Side-chain swaps in a minibinder against Gar1

The target is the H/ACA RNA-protein complex protein Gar1 from unclassified Candidatus Micrarchaeota.

Target sequence: MFCNLFFRMEFKVVRETAAGILLAPVDHDKPVKTRCPVFLRGRKVAVITETIGRVGKPLYLAKPARGGLAGKKVSTKR

Starting binder sequence: QNFFREAIDAFTNEADAQKSPAAMRAVFRQAKKDAERIVRENGLPPSELTRMVDIMEAALEVLIAEQ

The predicted pose of the binder on its target:
């Protein structure tokens, strides 16, 4: 719907928490909306559920489809 | 719900305003105490406290790394 399919928006998976994985944006400040899927190696691995904190530089909470994501980079494009 | 989201946002913004990791950690320790009170006062399950603390701790890690 409003995932930016023309730009790859990358995130570092900072930590897996009890409420989901925390994503920190890499190399961009543009907001990504909730319900946006994120991918690793062409596979959907999580869906963004919440934005947290700072208006201009939010952090993101996502519901993972699998474990083992901490430390990896994920993106809005396959 | 709203308490969960508002508490995490308040913590993140207050910690981000600090000038040192030590000051950020002090904000986190107070936020953790506040989360304990919120969960207790609202009769929320203990898992809600775990969720709040886990998210705040992960956010703290990001904010410290940005120093």
């Amino acid at each position: 719907m409003f995932c930016n399919l023309f730009f790859r928006m990358e995130f570092k998976v900072v930590r897996e928490t009890a409420a989901g994985i925390l994503l920190a944006p890499v190399d961009h400040d543009k907001p990504v909306k909730t319900r946006c899927p994120v991918f690793l190696r062409g596979r959907k691995v999580a869906v963004i559920t919440e934005t947290i904190g700072r208006v201009g530089k939010p952090l993101y909470l996502a519901k993972p489809a699998r474990g083992g994501l901490a430390g990896k980079k994920v993106s809005t494009k396959r | 719900q709203n308490f969960f989201r508002e508490a995490i946002d308040a913590f993140t913004n207050e910690a981000d305003a600090q000038k040192s990791p030590a000051a950020m950690r002090a904000v986190f320790r107070q936020a953790k105490k506040d989360a304990e009170r919120i969960v207790r006062e609202n009769g929320l399950p203990p898992s809600e406290l775990t969720r709040m603390v886990d998210i705040m701790e992960a956010a703290l890690e990001v904010l410290i790394a940005e120093q």

All structures and binding effects here come from computed models of the complex, not from measurements.

1. What does Val62Trp, in helix 3, do to the starting binder? Predicted binding is essentially unchanged. Tryptophan keeps valine's contacts with target Val14, Ala24 and Leu59 and adds Lys12, but binder Ala58 and Glu61 lose some packing, which may cancel any benefit. The starting binder remains the template, the best design so far and the basis for further swaps.

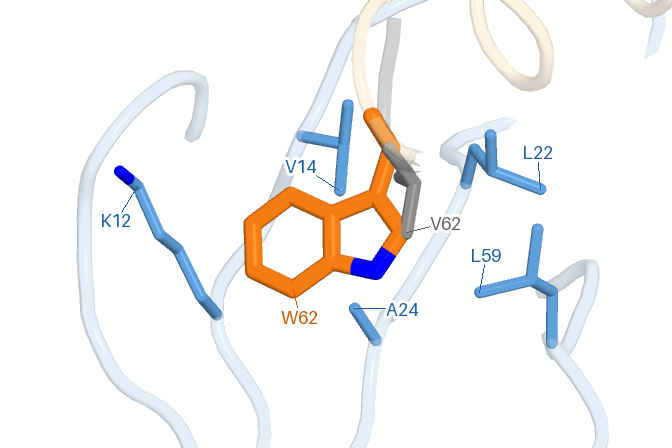
Val62Trp beside target Lys12, Val14, Leu22, Ala24 and Leu59, with the old side chain gray, the new one orange and target residues blue. In every panel, a dashed line is a polar contact in that particular model; the text counts only contacts that most of the models share.

2. How do Asp54Gly and Ala59Val fare together in helix 3? They bring a large predicted gain. Valine rests against target Leu22 and Leu59, which alanine hardly reached, while glycine gives up aspartate's packing with target Thr17 and its hydrogen bond to the Ala18 backbone. Better hydrophobic contact may outweigh that sacrifice, though this design cannot separate the swaps. It becomes the template.

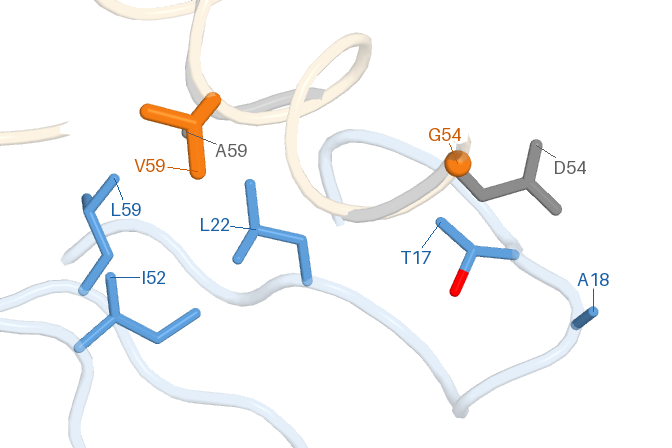
Ala59Val and Asp54Gly with target Thr17, Ala18, Leu22, Ile52 and Leu59.

3. What about two aromatic swaps in helix 3, Thr50Trp and Arg51Phe? Predicted binding is reduced. Threonine only grazed target Ala18, and tryptophan finds no lasting partner. Phenylalanine lies against target Ala18 and Ala19 as arginine did, so the contacts leave the loss unexplained.

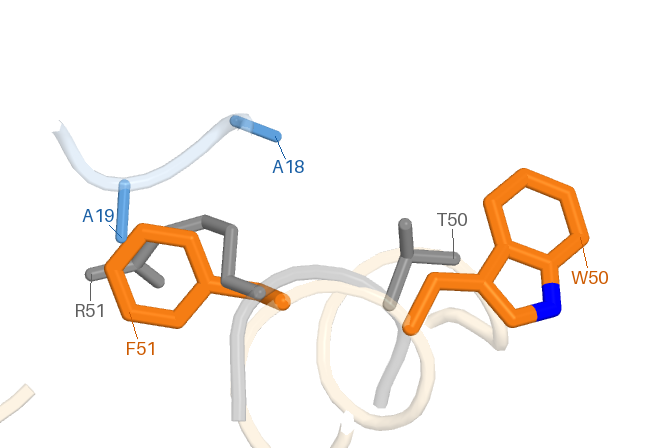
Arg51Phe and Thr50Trp near target Ala18 and Ala19.

4. How does Arg51Trp do on its own? It is predicted to be strongly deleterious. Tryptophan keeps arginine's contact with target Ala19 but loses Ala18, and the salt bridge from binder Glu61 to target Arg15 disappears. A rigid ring may suit this target loop less well than a flexible chain.

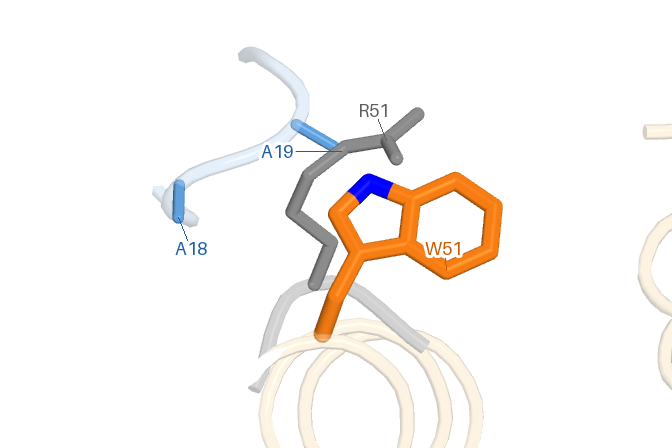
Arg51Trp beside target Ala18 and Ala19.

5. What follows from Gly54Ser with Glu66Gln? The result is a large predicted loss. Serine gains packing with target Thr17 and a hydrogen bond to the Ala18 backbone, but glutamine forfeits the salt bridges to target Arg54 and Lys57. Binder Thr12 and Asp16 also lose hold of that arginine, so the missing negative charge seems the likelier cause.

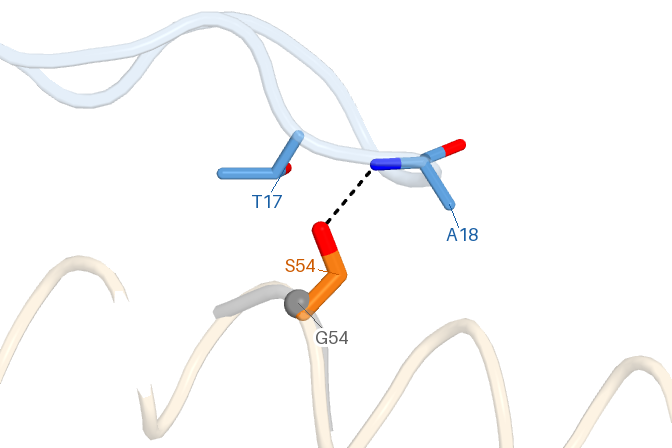
Gly54Ser next to target Thr17 and Ala18.

6. What happens with Phe3Leu in helix 1 and Glu36Arg in helix 2? The pair is predicted to be deleterious. Neither position has steady contact with the target before or after, and binder Glu57 even gains packing against target Arg15. The contacts do not account for this outcome.

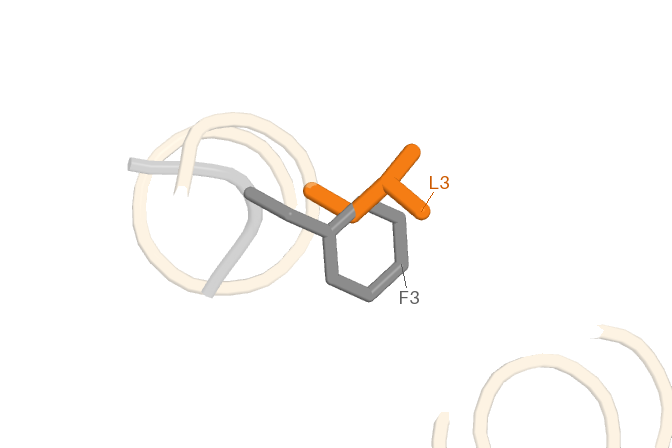
Phe3Leu, with no target residue near enough to draw.

7. How does helix 3 respond to Ala58Tyr? Predicted binding is sharply reduced. Alanine sits against target Arg15 and Leu22, whereas the tyrosine design cannot be placed on the target with confidence. There is probably too little room for a ring here.

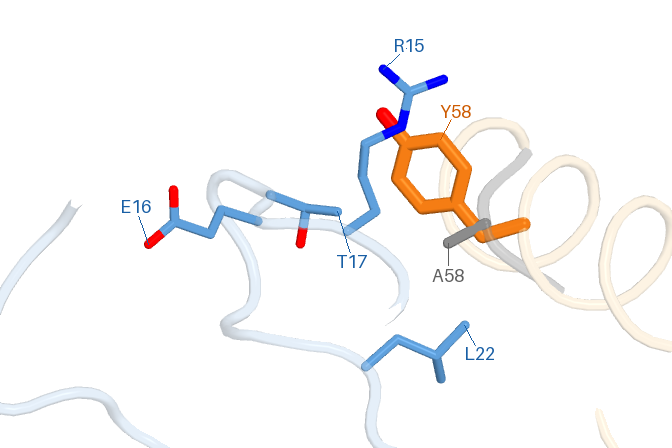
Ala58Tyr with target Arg15, Glu16, Thr17 and Leu22.

8. What is the effect of two shortening swaps, Ile8Val and Val59Ala? They give a predicted loss. Binder position 8, in helix 1, still meets target Ile52, but alanine at 59 scarcely reaches target Leu22 and Leu59, and binder Val62 loses the latter too. Thinner hydrophobic packing is a plausible cause, with each swap's share unresolved.

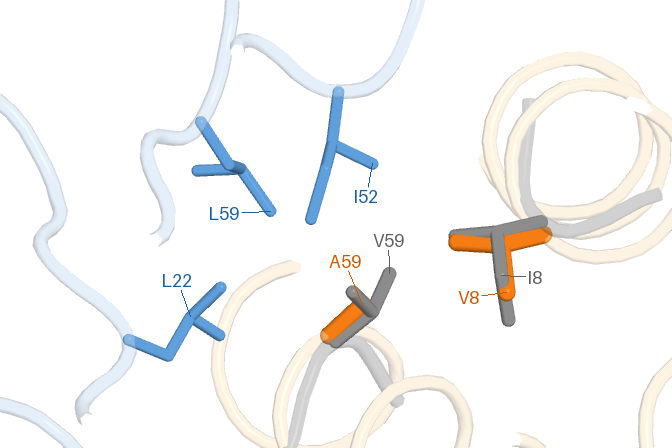
Val59Ala and Ile8Val with target Leu22, Ile52 and Leu59.

9. How does Ala58Val compare with the template? It shows a large predicted loss. Valine still touches target Arg15 and Leu22, but binder Val59 loses that leucine, and salt bridges break between binder Glu57 and target Arg15 and between binder Glu66 and target Lys57. Together with the tyrosine result, this suggests that extra bulk at 58 keeps helix 3 from seating closely.

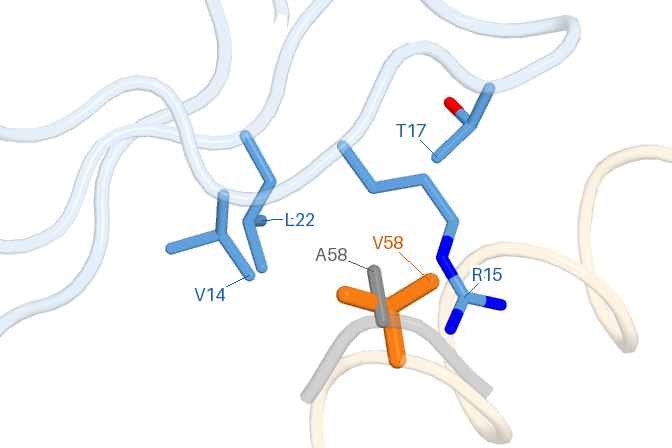
Ala58Val among target Val14, Arg15, Thr17 and Leu22.

10. What comes of Arg5Lys and Glu57Asp, both of which preserve charge? Predicted binding is improved. Lysine in helix 1 keeps the hydrogen bond to the backbone of target Thr51, and aspartate in helix 3 keeps the salt bridge to target Arg15. Binder Thr12 gains contact with target Gly53, while binder Leu63 leaves target Arg54. These shifts offer no clear explanation, and both swaps enter the template.

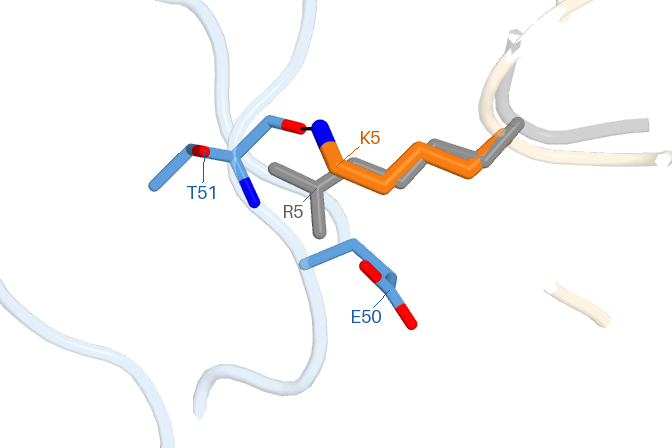
Arg5Lys beside target Glu50 and Thr51.

11. What does Glu66Met do at the end of helix 3? It is predicted to be highly deleterious. Glutamate paired with target Arg54 and Lys57, while uncharged methionine makes no steady contact, and binder Arg51 also slips from target Ala18. This single swap supports the idea that the two basic loop residues favor an acidic partner.

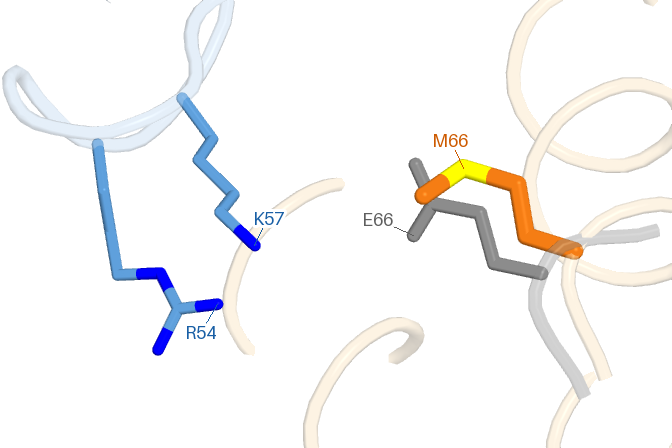
Glu66Met near target Arg54 and Lys57.

12. Where does Gly54Asp combined with Asp57Glu lead? It leads to a predicted loss. Aspartate at 54 packs against target Thr17 and hydrogen-bonds to the Ala18 backbone, where glycine made only glancing contact. Glutamate at 57 retains the bridge to target Arg15. Nothing in these contacts explains the loss, and the template stays as it is.

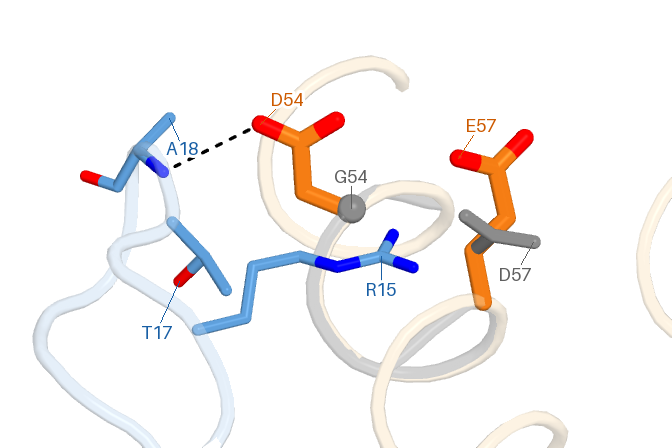
Gly54Asp and Asp57Glu with target Arg15, Thr17 and Ala18.

13. How does a design with Ile8Lys and Glu61Asp perform? Predicted binding is greatly reduced. Lysine stays against target Ile52 and adds a salt bridge to target Glu50. The shorter aspartate keeps its bridge to target Arg15 but loses Val14, and binder Asp57 no longer pairs with that arginine. The new charge pair apparently cannot offset the other changes, though either swap could be responsible.

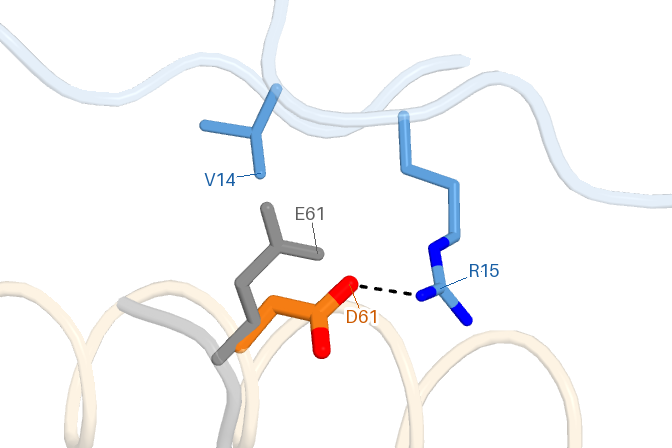
Glu61Asp beside target Val14 and Arg15.

14. What if Asp9Glu in helix 1 accompanies Val62Ser in helix 3? The combination is predicted to be deleterious. Glutamate preserves the hydrogen bond to the backbone of target Gly53 and adds contact with Ile52, while serine keeps target Val14 but loses Leu59. A small polar group may suit that hydrophobic patch poorly, although contacts also shift elsewhere and neither swap is isolated.

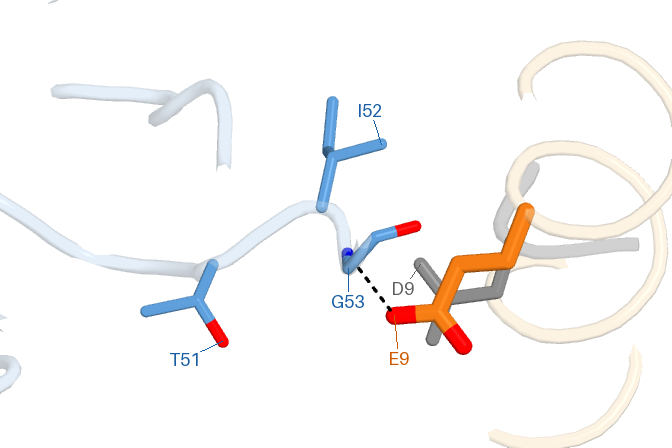
Asp9Glu with target Thr51, Ile52 and Gly53.

15. What happens when Asp9Leu and Asp16Asn remove two charges from helix 1? There is a large predicted loss. Leucine touches target Gly53 but cannot make aspartate's hydrogen bond, and asparagine trades the salt bridge with target Arg54 for a hydrogen bond. Binder Lys5 gains a bridge to target Glu50, yet both it and binder Asn13 lose bonds to the target backbone. The polar network along this helix probably matters.

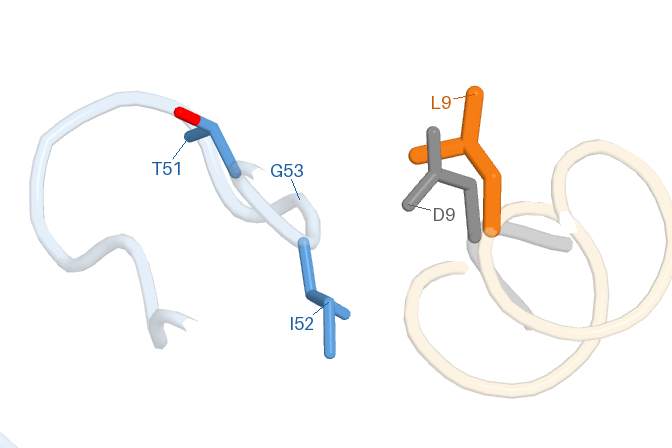
Asp9Leu alongside target Thr51, Ile52 and Gly53.

16. What does Gly54Asp do by itself? It is predicted to be beneficial, and this design becomes the template. Where glycine only brushed the surface, aspartate packs against target Thr17 and Ala18 and hydrogen-bonds to the latter's backbone. Binder Phe4 gains target Leu61, and binder Ile55 exchanges target Ala19 for Leu22 and Ile52. The comparison points to Asp57Glu as the cost in design 12, and suggests that design 2 gained despite its glycine.

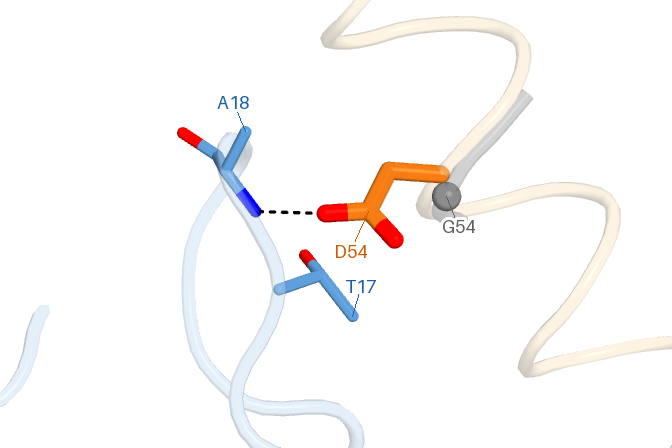
Gly54Asp next to target Thr17 and Ala18.

17. And Val59Ala by itself? Predicted binding is reduced. Alanine makes only faint contact with target Leu22 and Leu59, and binder Phe4, Asp54 and Ile55 each lose a newly gained contact. With the swap isolated, valine's branched side chain appears to help seat the binder on these leucines, consistent with designs 2 and 8.

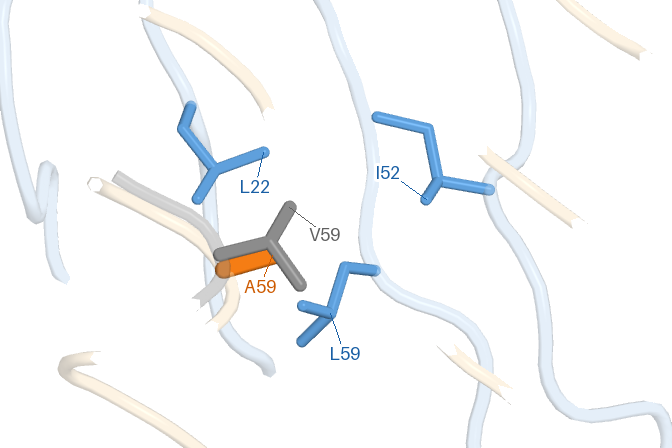
Val59Ala with target Leu22, Ile52 and Leu59.

18. How do Phe3Tyr in helix 1 and Ala23Glu in helix 2 turn out? They are predicted to be about neutral. Neither position holds a lasting contact with the target before or after, which fits the outcome, and the template is retained.

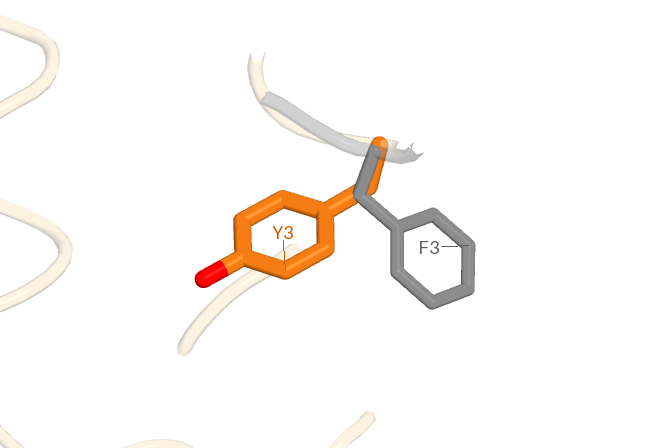
Phe3Tyr, with no target residue close enough to show.

Design 16 is the best overall, with a confidently modelled interface and a large predicted gain over the start. It differs from the starting binder by Arg5Lys, Glu57Asp and Ala59Val.

Final binder sequence: QNFFKEAIDAFTNEADAQKSPAAMRAVFRQAKKDAERIVRENGLPPSELTRMVDIMDAVLEVLIAEQ

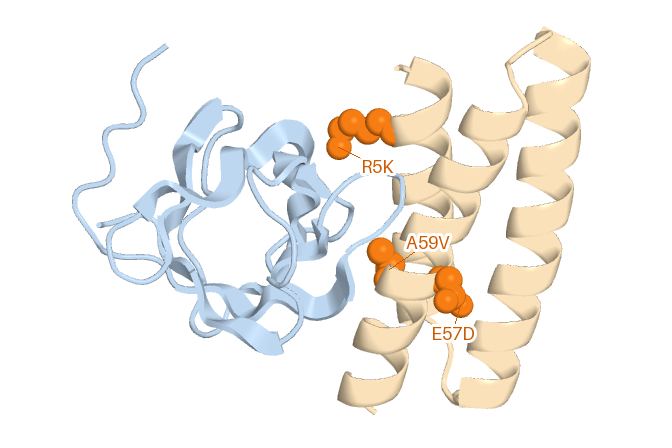
The final complex, with the target pale blue, the binder pale orange and side chains that differ from the start as orange spheres.

Against Gar1, the predictions favor a closely fitted hydrophobic center. Binder Phe4, Ile8, Ile55, Ala58, Val59 and Val62 cover the target's strand residues Val14, Leu22, Ile52, Leu59 and Leu61. Valine is preferred to alanine at binder position 59, whereas 58 does best as alanine, and tryptophan at 62 brings no net benefit.

Around that center, the predictions favor acidic side chains facing the target's basic ones: binder Asp57 and Glu61 at target Arg15, binder Asp16 at target Arg54, and binder Glu66 at target Arg54 and Lys57. Binder Lys5, Asp9 and Asp54 add hydrogen bonds to the target backbone.

In the binder, the models argue against bulk at 58, an aromatic ring at 51 and an uncharged residue at 66. With less certainty, since these swaps came in pairs, they also disfavor lysine at 8, a shorter acid at 61, serine at 62 and removing the charges at 9 and 16.